# Mutating a nanobody against a Limosilactobacillus glycosyltransferase

The target is a glycosyltransferase from *Limosilactobacillus*, possibly a single domain of it.

Target sequence: MKNKSYPPFSVLMSVYKNEKAQYLDASLKSIENQSIIPNEIVLVEDGPLTKDLYRVIDTHKNRFSENFKIVALNKNQGLGNALRIGTKYVSTNWIARMDTDDIAAPNRFELQLREIKKSTIGSYRRPSR

Starting nanobody, numbered sequentially along the chain: QVQLVESGGGLVQAGGSLRLSCAASGSISRIFRMGWYRQAPGKERELVAAIIWRGDSTYYADSVKGRFTISRDNAKNTVYLQMNSLKPEDTAVYYCAANLPGNNNPYWGQGTQVTVSS

A model of the two together, with the target as the first chain:
């Protein structure tokens, strides 16, 4: 049964105050329900957020526990800078980037990990999303 | 450190029902998600249903939505898969799996065969 083991990976996301809480909630649920779940989630809070966004984040952090890492920025720095900062907190060699309003197909990460194993020999690569 | 024991598989005619059980024991307090996977001969393993251990979140594959129901009994540390309106395409070995946080490799049960005849 276990002969398809995959390398550890992290999901990297950035959220800012204009995001809709229901979109973030659906996006995080789609990650939790993947056929292969991530080893960690790194979520950058790109500046102060709304009360509803904090509520969603707290719910999912309570579920995923210490493997849900929050990187809170004092002010909005924009998506590129927020993700660059968030990358420093990733503890695995492989990153799946995911927008906070994306819904991942149920086997998305498994398919991406299979492609890494097929095409990568003796090197580390971070998958782009 | 986590042991999973499936039961409830068997042979059933199309249109029938089965209920699978998965009893968890060992170091189970940290379980994040329990799920059912299935694998038919010559096919890839697929996630069929999952339940977040401390929450109201469930998942079903499109192929089983409306027919299968996952549930849990916290007192018995058991998850169930109620399978209704079974089809020959549901024929597979069904595996219980438990994910702990921080590890994408679940603990696996031994599997239980489900065979649906026409």

All structures and binding outcomes here are computed predictions, not measurements.

## Candidate 1: Arg33Tyr

The Arg33Tyr variant is predicted to bind far less strongly than its parent, the starting design. In the binder's CDR1, Arg33 hydrogen-bonds to the backbone of target Glu32 and Gln34. With tyrosine, no reliable binding arrangement emerges. A rigid ring probably cannot replace arginine's flexible reach and multiple hydrogen-bond donors.

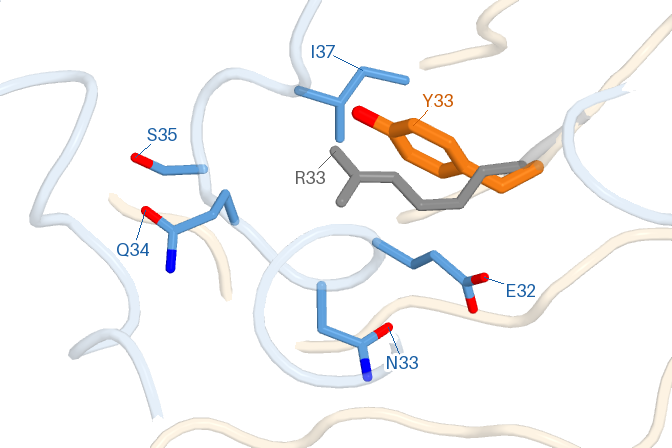
Arg33Tyr overlaid on the parent's pose, with the old side chain gray, the new one orange and target residues, including Glu32 and Gln34, blue. Each close-up shows one of several predicted models, with close polar atoms joined by dashes; a bond that most other predictions lack is treated as absent in the text.

## Candidate 2: Ile52Val

For Ile52Val, the computed call is worse. Both side chains at this CDR2 position rest against target Arg63, but binder Leu47 loses contact with target Ser35. Valine, one carbon smaller, may fill the space less well, and Ile52 stays.

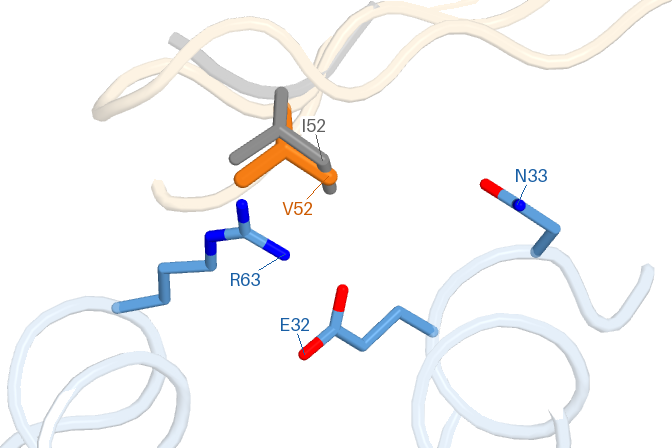
Ile52Val beside target Glu32, Asn33 and Arg63.

## Candidate 3: Pro106Ser

If you make Pro106Ser in the binder's CDR3, predicted binding goes up. Proline has no lasting target contact, and serine only grazes target Asn3, so the benefit may come from the loop resettling.

Binder Pro101 gains contact with target Phe64, while Gly102 and Asn103 bond to the target backbone at Pro38 and Pro7, respectively. In exchange, binder Asn99 leaves target Ile37, and Gly102 releases target Asn39 and Asn67. This candidate becomes the parent.

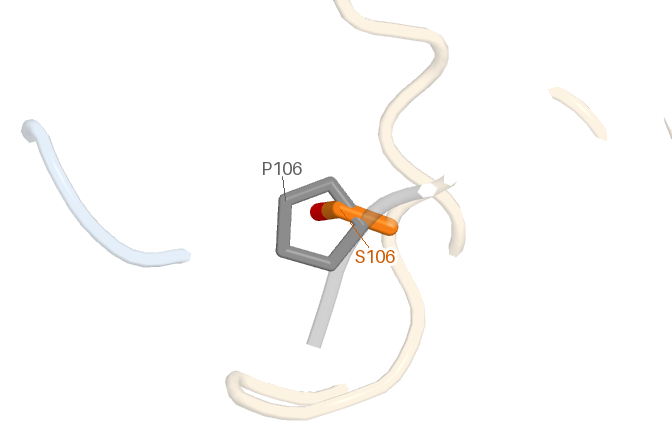
Pro106Ser, with no target residue near enough to draw.

## Candidate 4: Tyr59Ala

Should Tyr59Ala be adopted, the target is expected to be held far more weakly. Tyr59 in CDR2 lies against target Asn33 and Pro106, whereas alanine reaches only the asparagine. Aromatic rings stack well on proline, and losing that surface is the likely cost.

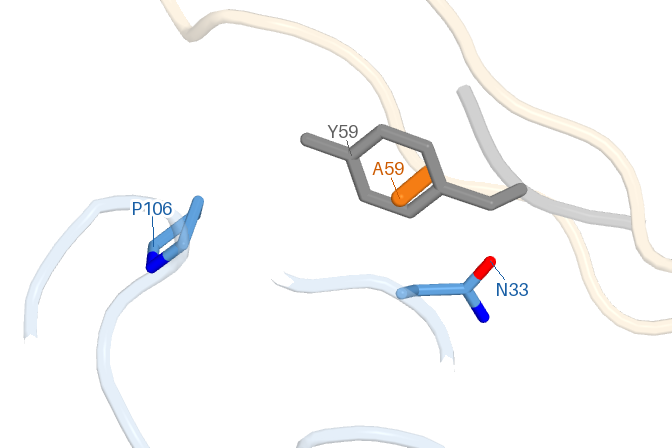
Tyr59Ala with target Asn33 and Pro106.

## Candidate 5: Tyr59Ala + Asn103Ser

Carrying Tyr59Ala + Asn103Ser, the nanobody is modelled as a much weaker binder than the parent. Ala59 again misses target Pro106. In CDR3, Asn103 bonds to the target backbone at Tyr6, Pro7 and Ile37 and nestles against target Tyr6, Phe9 and Ile36. Serine merely brushes Ile37.

The binder also shifts, with its Ile52 moving from target Arg63 to Asn33. Tyr59Ala is already very costly alone, so serine's share of the loss is unclear.

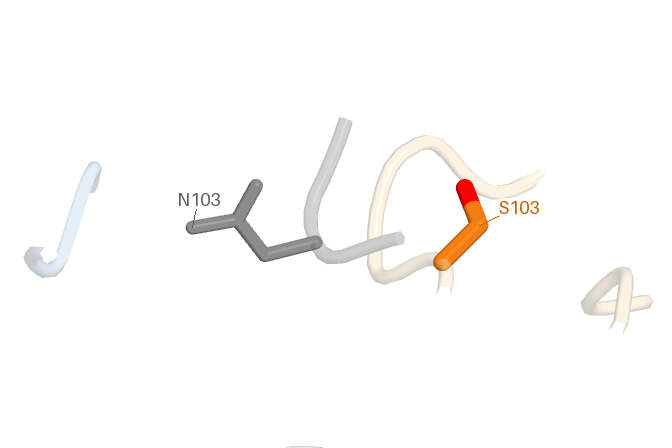
Asn103Ser, with the parent overlaid on the new pose and no target residue in drawing range.

## Candidate 6: Asn103Leu

Asn103Leu weakens predicted binding. Leucine touches only target Pro8, giving up asparagine's hydrogen bonds and its packing near target Tyr6. Despite the hydrophobic neighbours, this spot seems to suit an amide that can bond to exposed backbone.

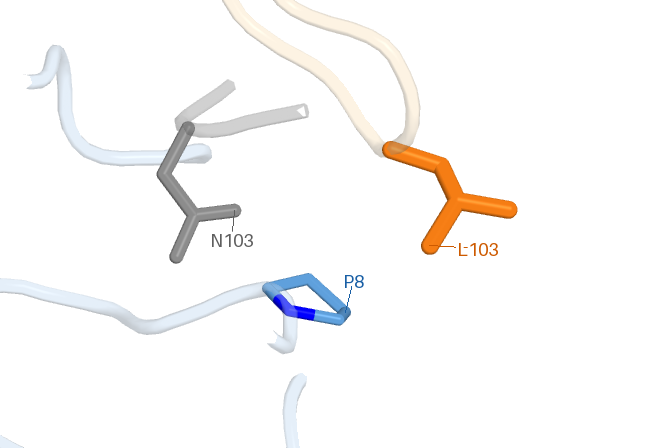
Asn103Leu near target Pro8, with the parent overlaid on the new pose.

## Candidate 7: Arg33Trp

The Arg33Trp variant is predicted to bind much less strongly. The parent's Arg33 bonds to the backbone of target Glu32 and Gln34 and leans on target Ile37. With tryptophan, the binder cannot be placed with confidence. As with tyrosine, a bulky ring seems ill suited to this polar site.

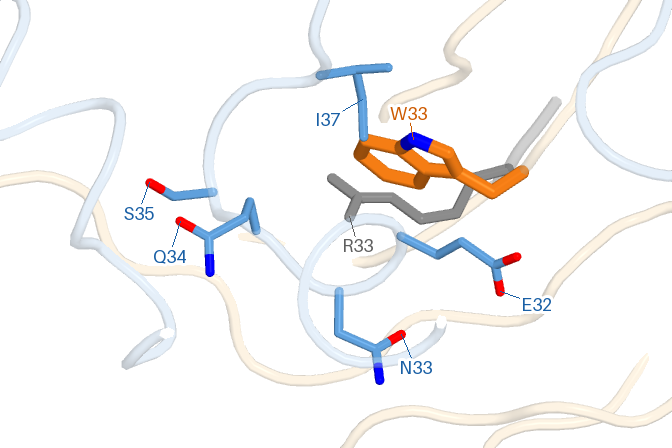
Arg33Trp overlaid on the parent's pose near target Glu32, Gln34 and Ile37.

## Candidate 8: Pro101Met

Pro101Met draws a computed call of worse. In CDR3, methionine keeps proline's contacts with target Phe64 and Asn67 and adds Ile37, but binder Tyr59 parts from target Pro106. That loss, or a floppier loop, may outweigh the added packing.

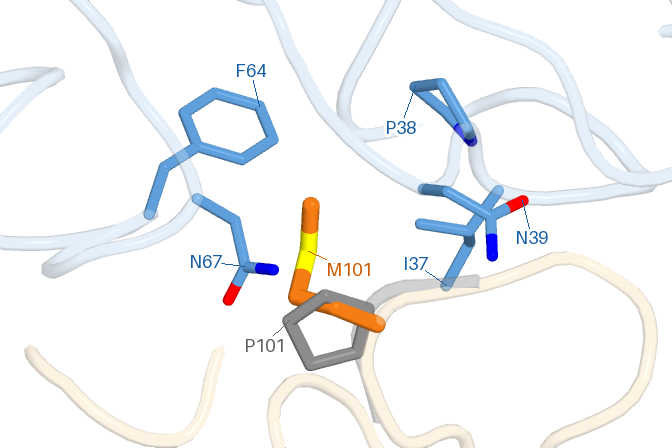
Pro101Met among target Ile37, Phe64 and Asn67.

## Candidate 9: Trp53Ser

If you make Trp53Ser in CDR2, predicted binding goes down. Neither residue keeps steady contact with the target, yet CDR3 rearranges: Pro101 leaves target Phe64 and Asn67, and Gly102 changes hydrogen-bond partners. Tryptophan may support the binding loops indirectly.

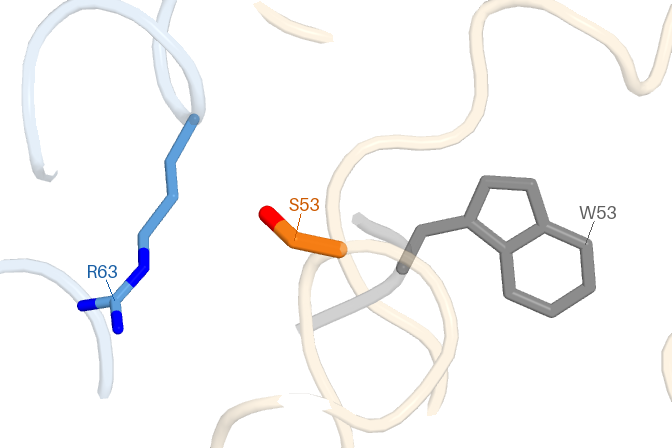
Trp53Ser near target Arg63.

## Candidate 10: Ser57Asn + Asn104Gln

With Ser57Asn + Asn104Gln adopted, the target is expected to be held more tightly. In CDR2, Ser57 only skims target Lys29 and Arg63. The longer asparagine rests on Lys29 and hydrogen-bonds to target Glu32 and Asn33, plausibly because its amide can both donate and accept.

In CDR3, Asn104's bond to the backbone of target Tyr6 gives way to one from Gln104's backbone to target Asn3. Framework Arg45 gains a bond to the backbone of target Lys2 and packs against target Lys4, despite their like charges. Neither mutation is tested alone, so the credit belongs to the pair, and both enter the parent.

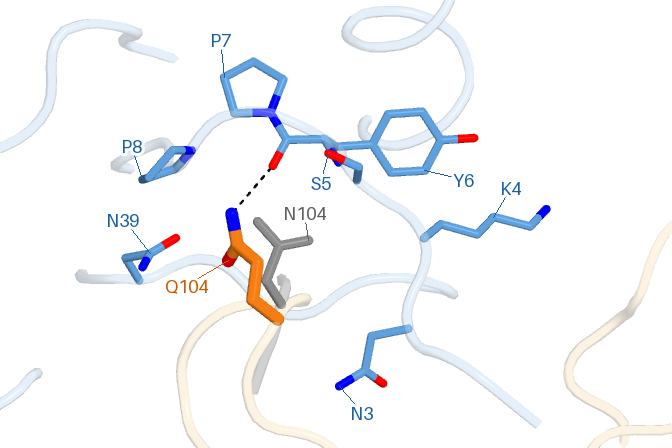
Asn104Gln beside target Asn3, Tyr6, Pro7 and Asn39.

## Candidate 11: Arg33Leu + Asn103Asp

Carrying Arg33Leu + Asn103Asp, the nanobody is predicted to be a far weaker binder than the parent. No dependable complex emerges. Leucine cannot make arginine's bonds to target Glu32 and Gln34, and aspartate would put a charge where Asn103 meets target Tyr6 and Ile36. Either or both could be responsible.

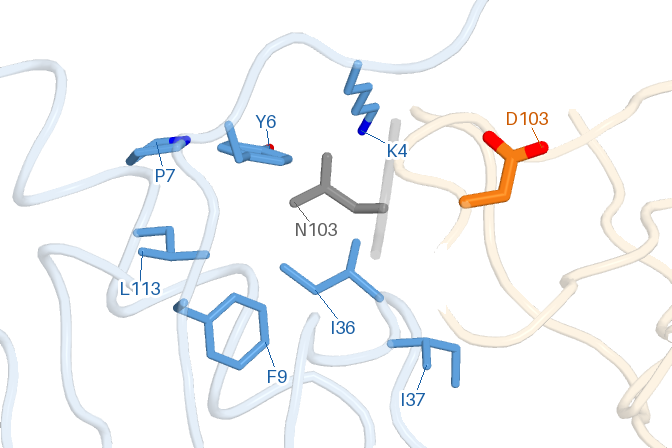
Asn103Asp overlaid on the parent's pose near target Tyr6, Ile36 and Ile37.

## Candidate 12: Gly102Ser

Gly102Ser weakens modelled binding. Gly102 in CDR3 pairs backbone to backbone with target Ile37 and Pro38. Serine bonds to target Asn39 instead, and binder Arg45 loses its hold on target Lys2 and Lys4. Having no side chain probably lets glycine bring the backbones together.

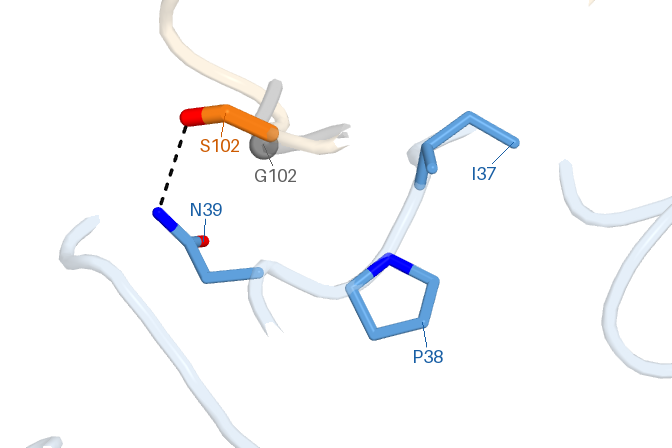
Gly102Ser with target Ile37, Pro38 and Asn39.

## Candidate 13: Arg30Lys

The Arg30Lys variant is predicted to bind about as strongly as the parent. Arg30 in CDR1 forms a salt bridge with target Glu66, while lysine finds no stable partner. The bridge apparently contributes little, and the parent is unchanged.

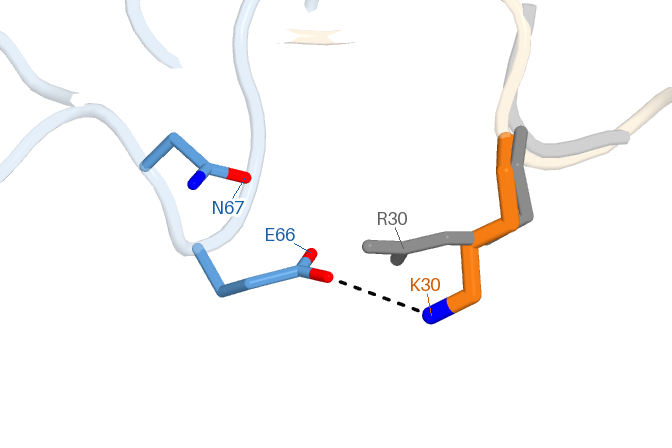
Arg30Lys near target Glu66 and Asn67.

## Candidate 14: Arg33Asn

For Arg33Asn, the computed call is far worse. Asparagine keeps the bonds to the backbone of target Glu32 and Gln34 but loses arginine's contact with target Ile37. Binder Tyr37 also loses its bond to target Ser35, Phe32 leaves target Arg63, and the Arg30 salt bridge breaks. A shorter residue may reach the backbone only by disturbing its neighbours.

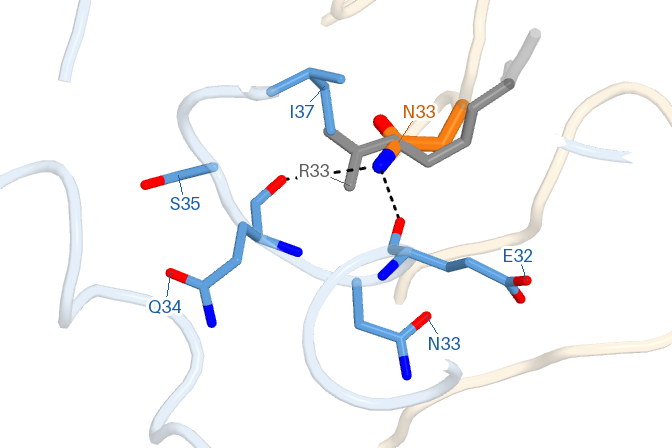
Arg33Asn with target Glu32, Gln34, Ser35 and Ile37.

## Candidate 15: Ser106Pro

If you make Ser106Pro, restoring the binder's original residue, predicted binding goes up. Serine's backbone bond to target Asn3 gives way to a glancing contact, and binder Gly102 loses its bond to target Pro38. Elsewhere, binder Glu44 and Asp56 gain salt bridges to target Lys4 and Lys29, respectively, and binder Asn99 regains target Ile37.

The opposite mutation helps in candidate 3, so the preference may depend on Asn57 and Gln104 now being present. The local contacts do not explain it. This candidate becomes the parent.

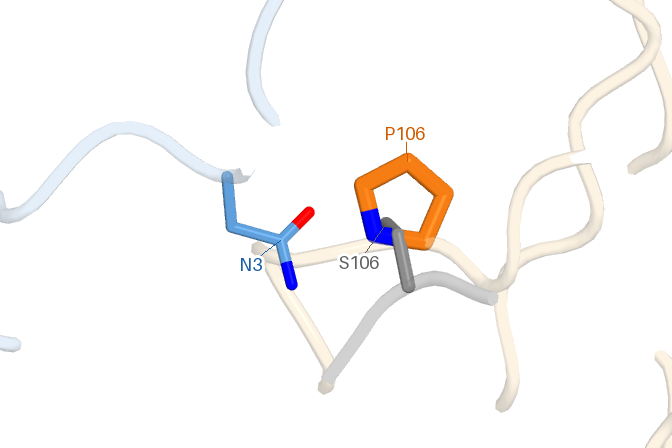
Ser106Pro beside target Asn3.

## Candidate 16: Arg54His

Should Arg54His be adopted, the target is expected to be held about equally tightly. Both side chains at this CDR2 position only graze target Arg63, leaving little to gain or lose. Arg54 stays.

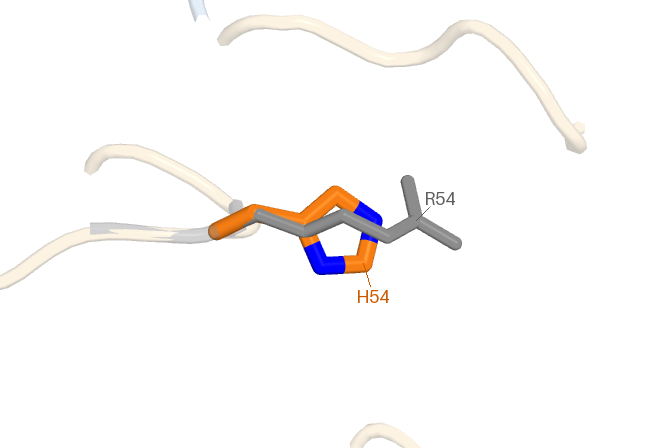
Arg54His, with no target residue close enough to show.

## Candidate 17: Arg33Asn

Carrying Arg33Asn, now alongside its restored Pro106, the nanobody is again modelled as a far weaker binder than the parent. Asparagine retains the bond to target Glu32 but loses target Gln34 and Ile37. Binder Tyr37's bond to target Ser35 also goes, as do the salt bridges to target Glu66 and Lys4. Arginine's length again appears important.

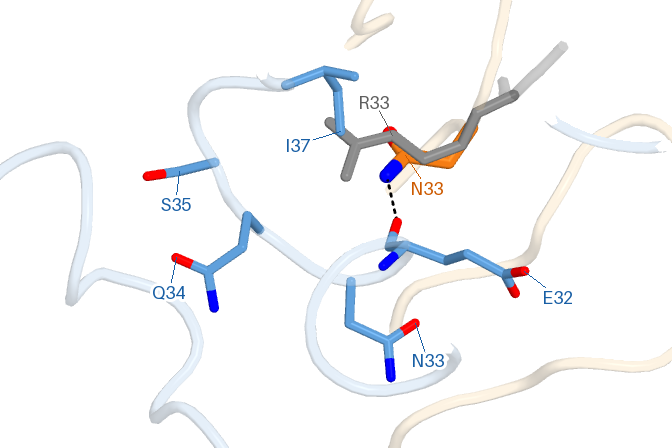
Arg33Asn near target Glu32, Gln34 and Ile37.

## The final design

The best design is candidate 15, which differs from the start by Ser57Asn + Asn104Gln and is predicted to bind far more strongly.

Final sequence: QVQLVESGGGLVQAGGSLRLSCAASGSISRIFRMGWYRQAPGKERELVAAIIWRGDNTYYADSVKGRFTISRDNAKNTVYLQMNSLKPEDTAVYYCAANLPGNQNPYWGQGTQVTVSS

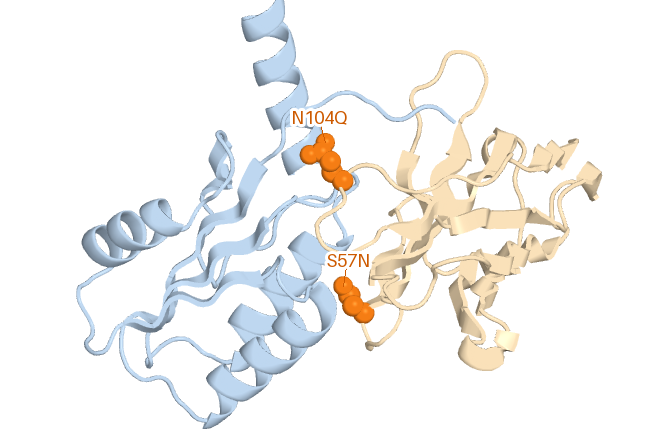
The final complex, with the target pale blue, the binder pale orange and the side chains that differ from the start as orange spheres.

## What this target wants from a binder

The predictions favor arginine at binder position 33, bonding to the backbone of target Glu32 and Gln34 while lying against Ile37, and tyrosine at 59, covering target Asn33 and Pro106. They also prefer isoleucine to valine at 52, against target Arg63, and retain Trp53 despite its lack of steady contact.

The binder's amides Asn57 and Gln104 are favored as a pair. In the final model, Asn57 bonds to target Lys29, Glu32 and Asn33, and Gln104 to target Pro7 and Asn39. CDR3 does best with Pro101, Gly102 and Asn103, while the choice between proline and serine at 106 depends on the rest of the design.

Lysine at binder position 30 and histidine at 54 are tolerated. The predictions argue against aromatic or shorter residues at 33, removing the ring at 53 or 59, adding a side chain at 102, and placing larger hydrophobic residues at 101 or 103.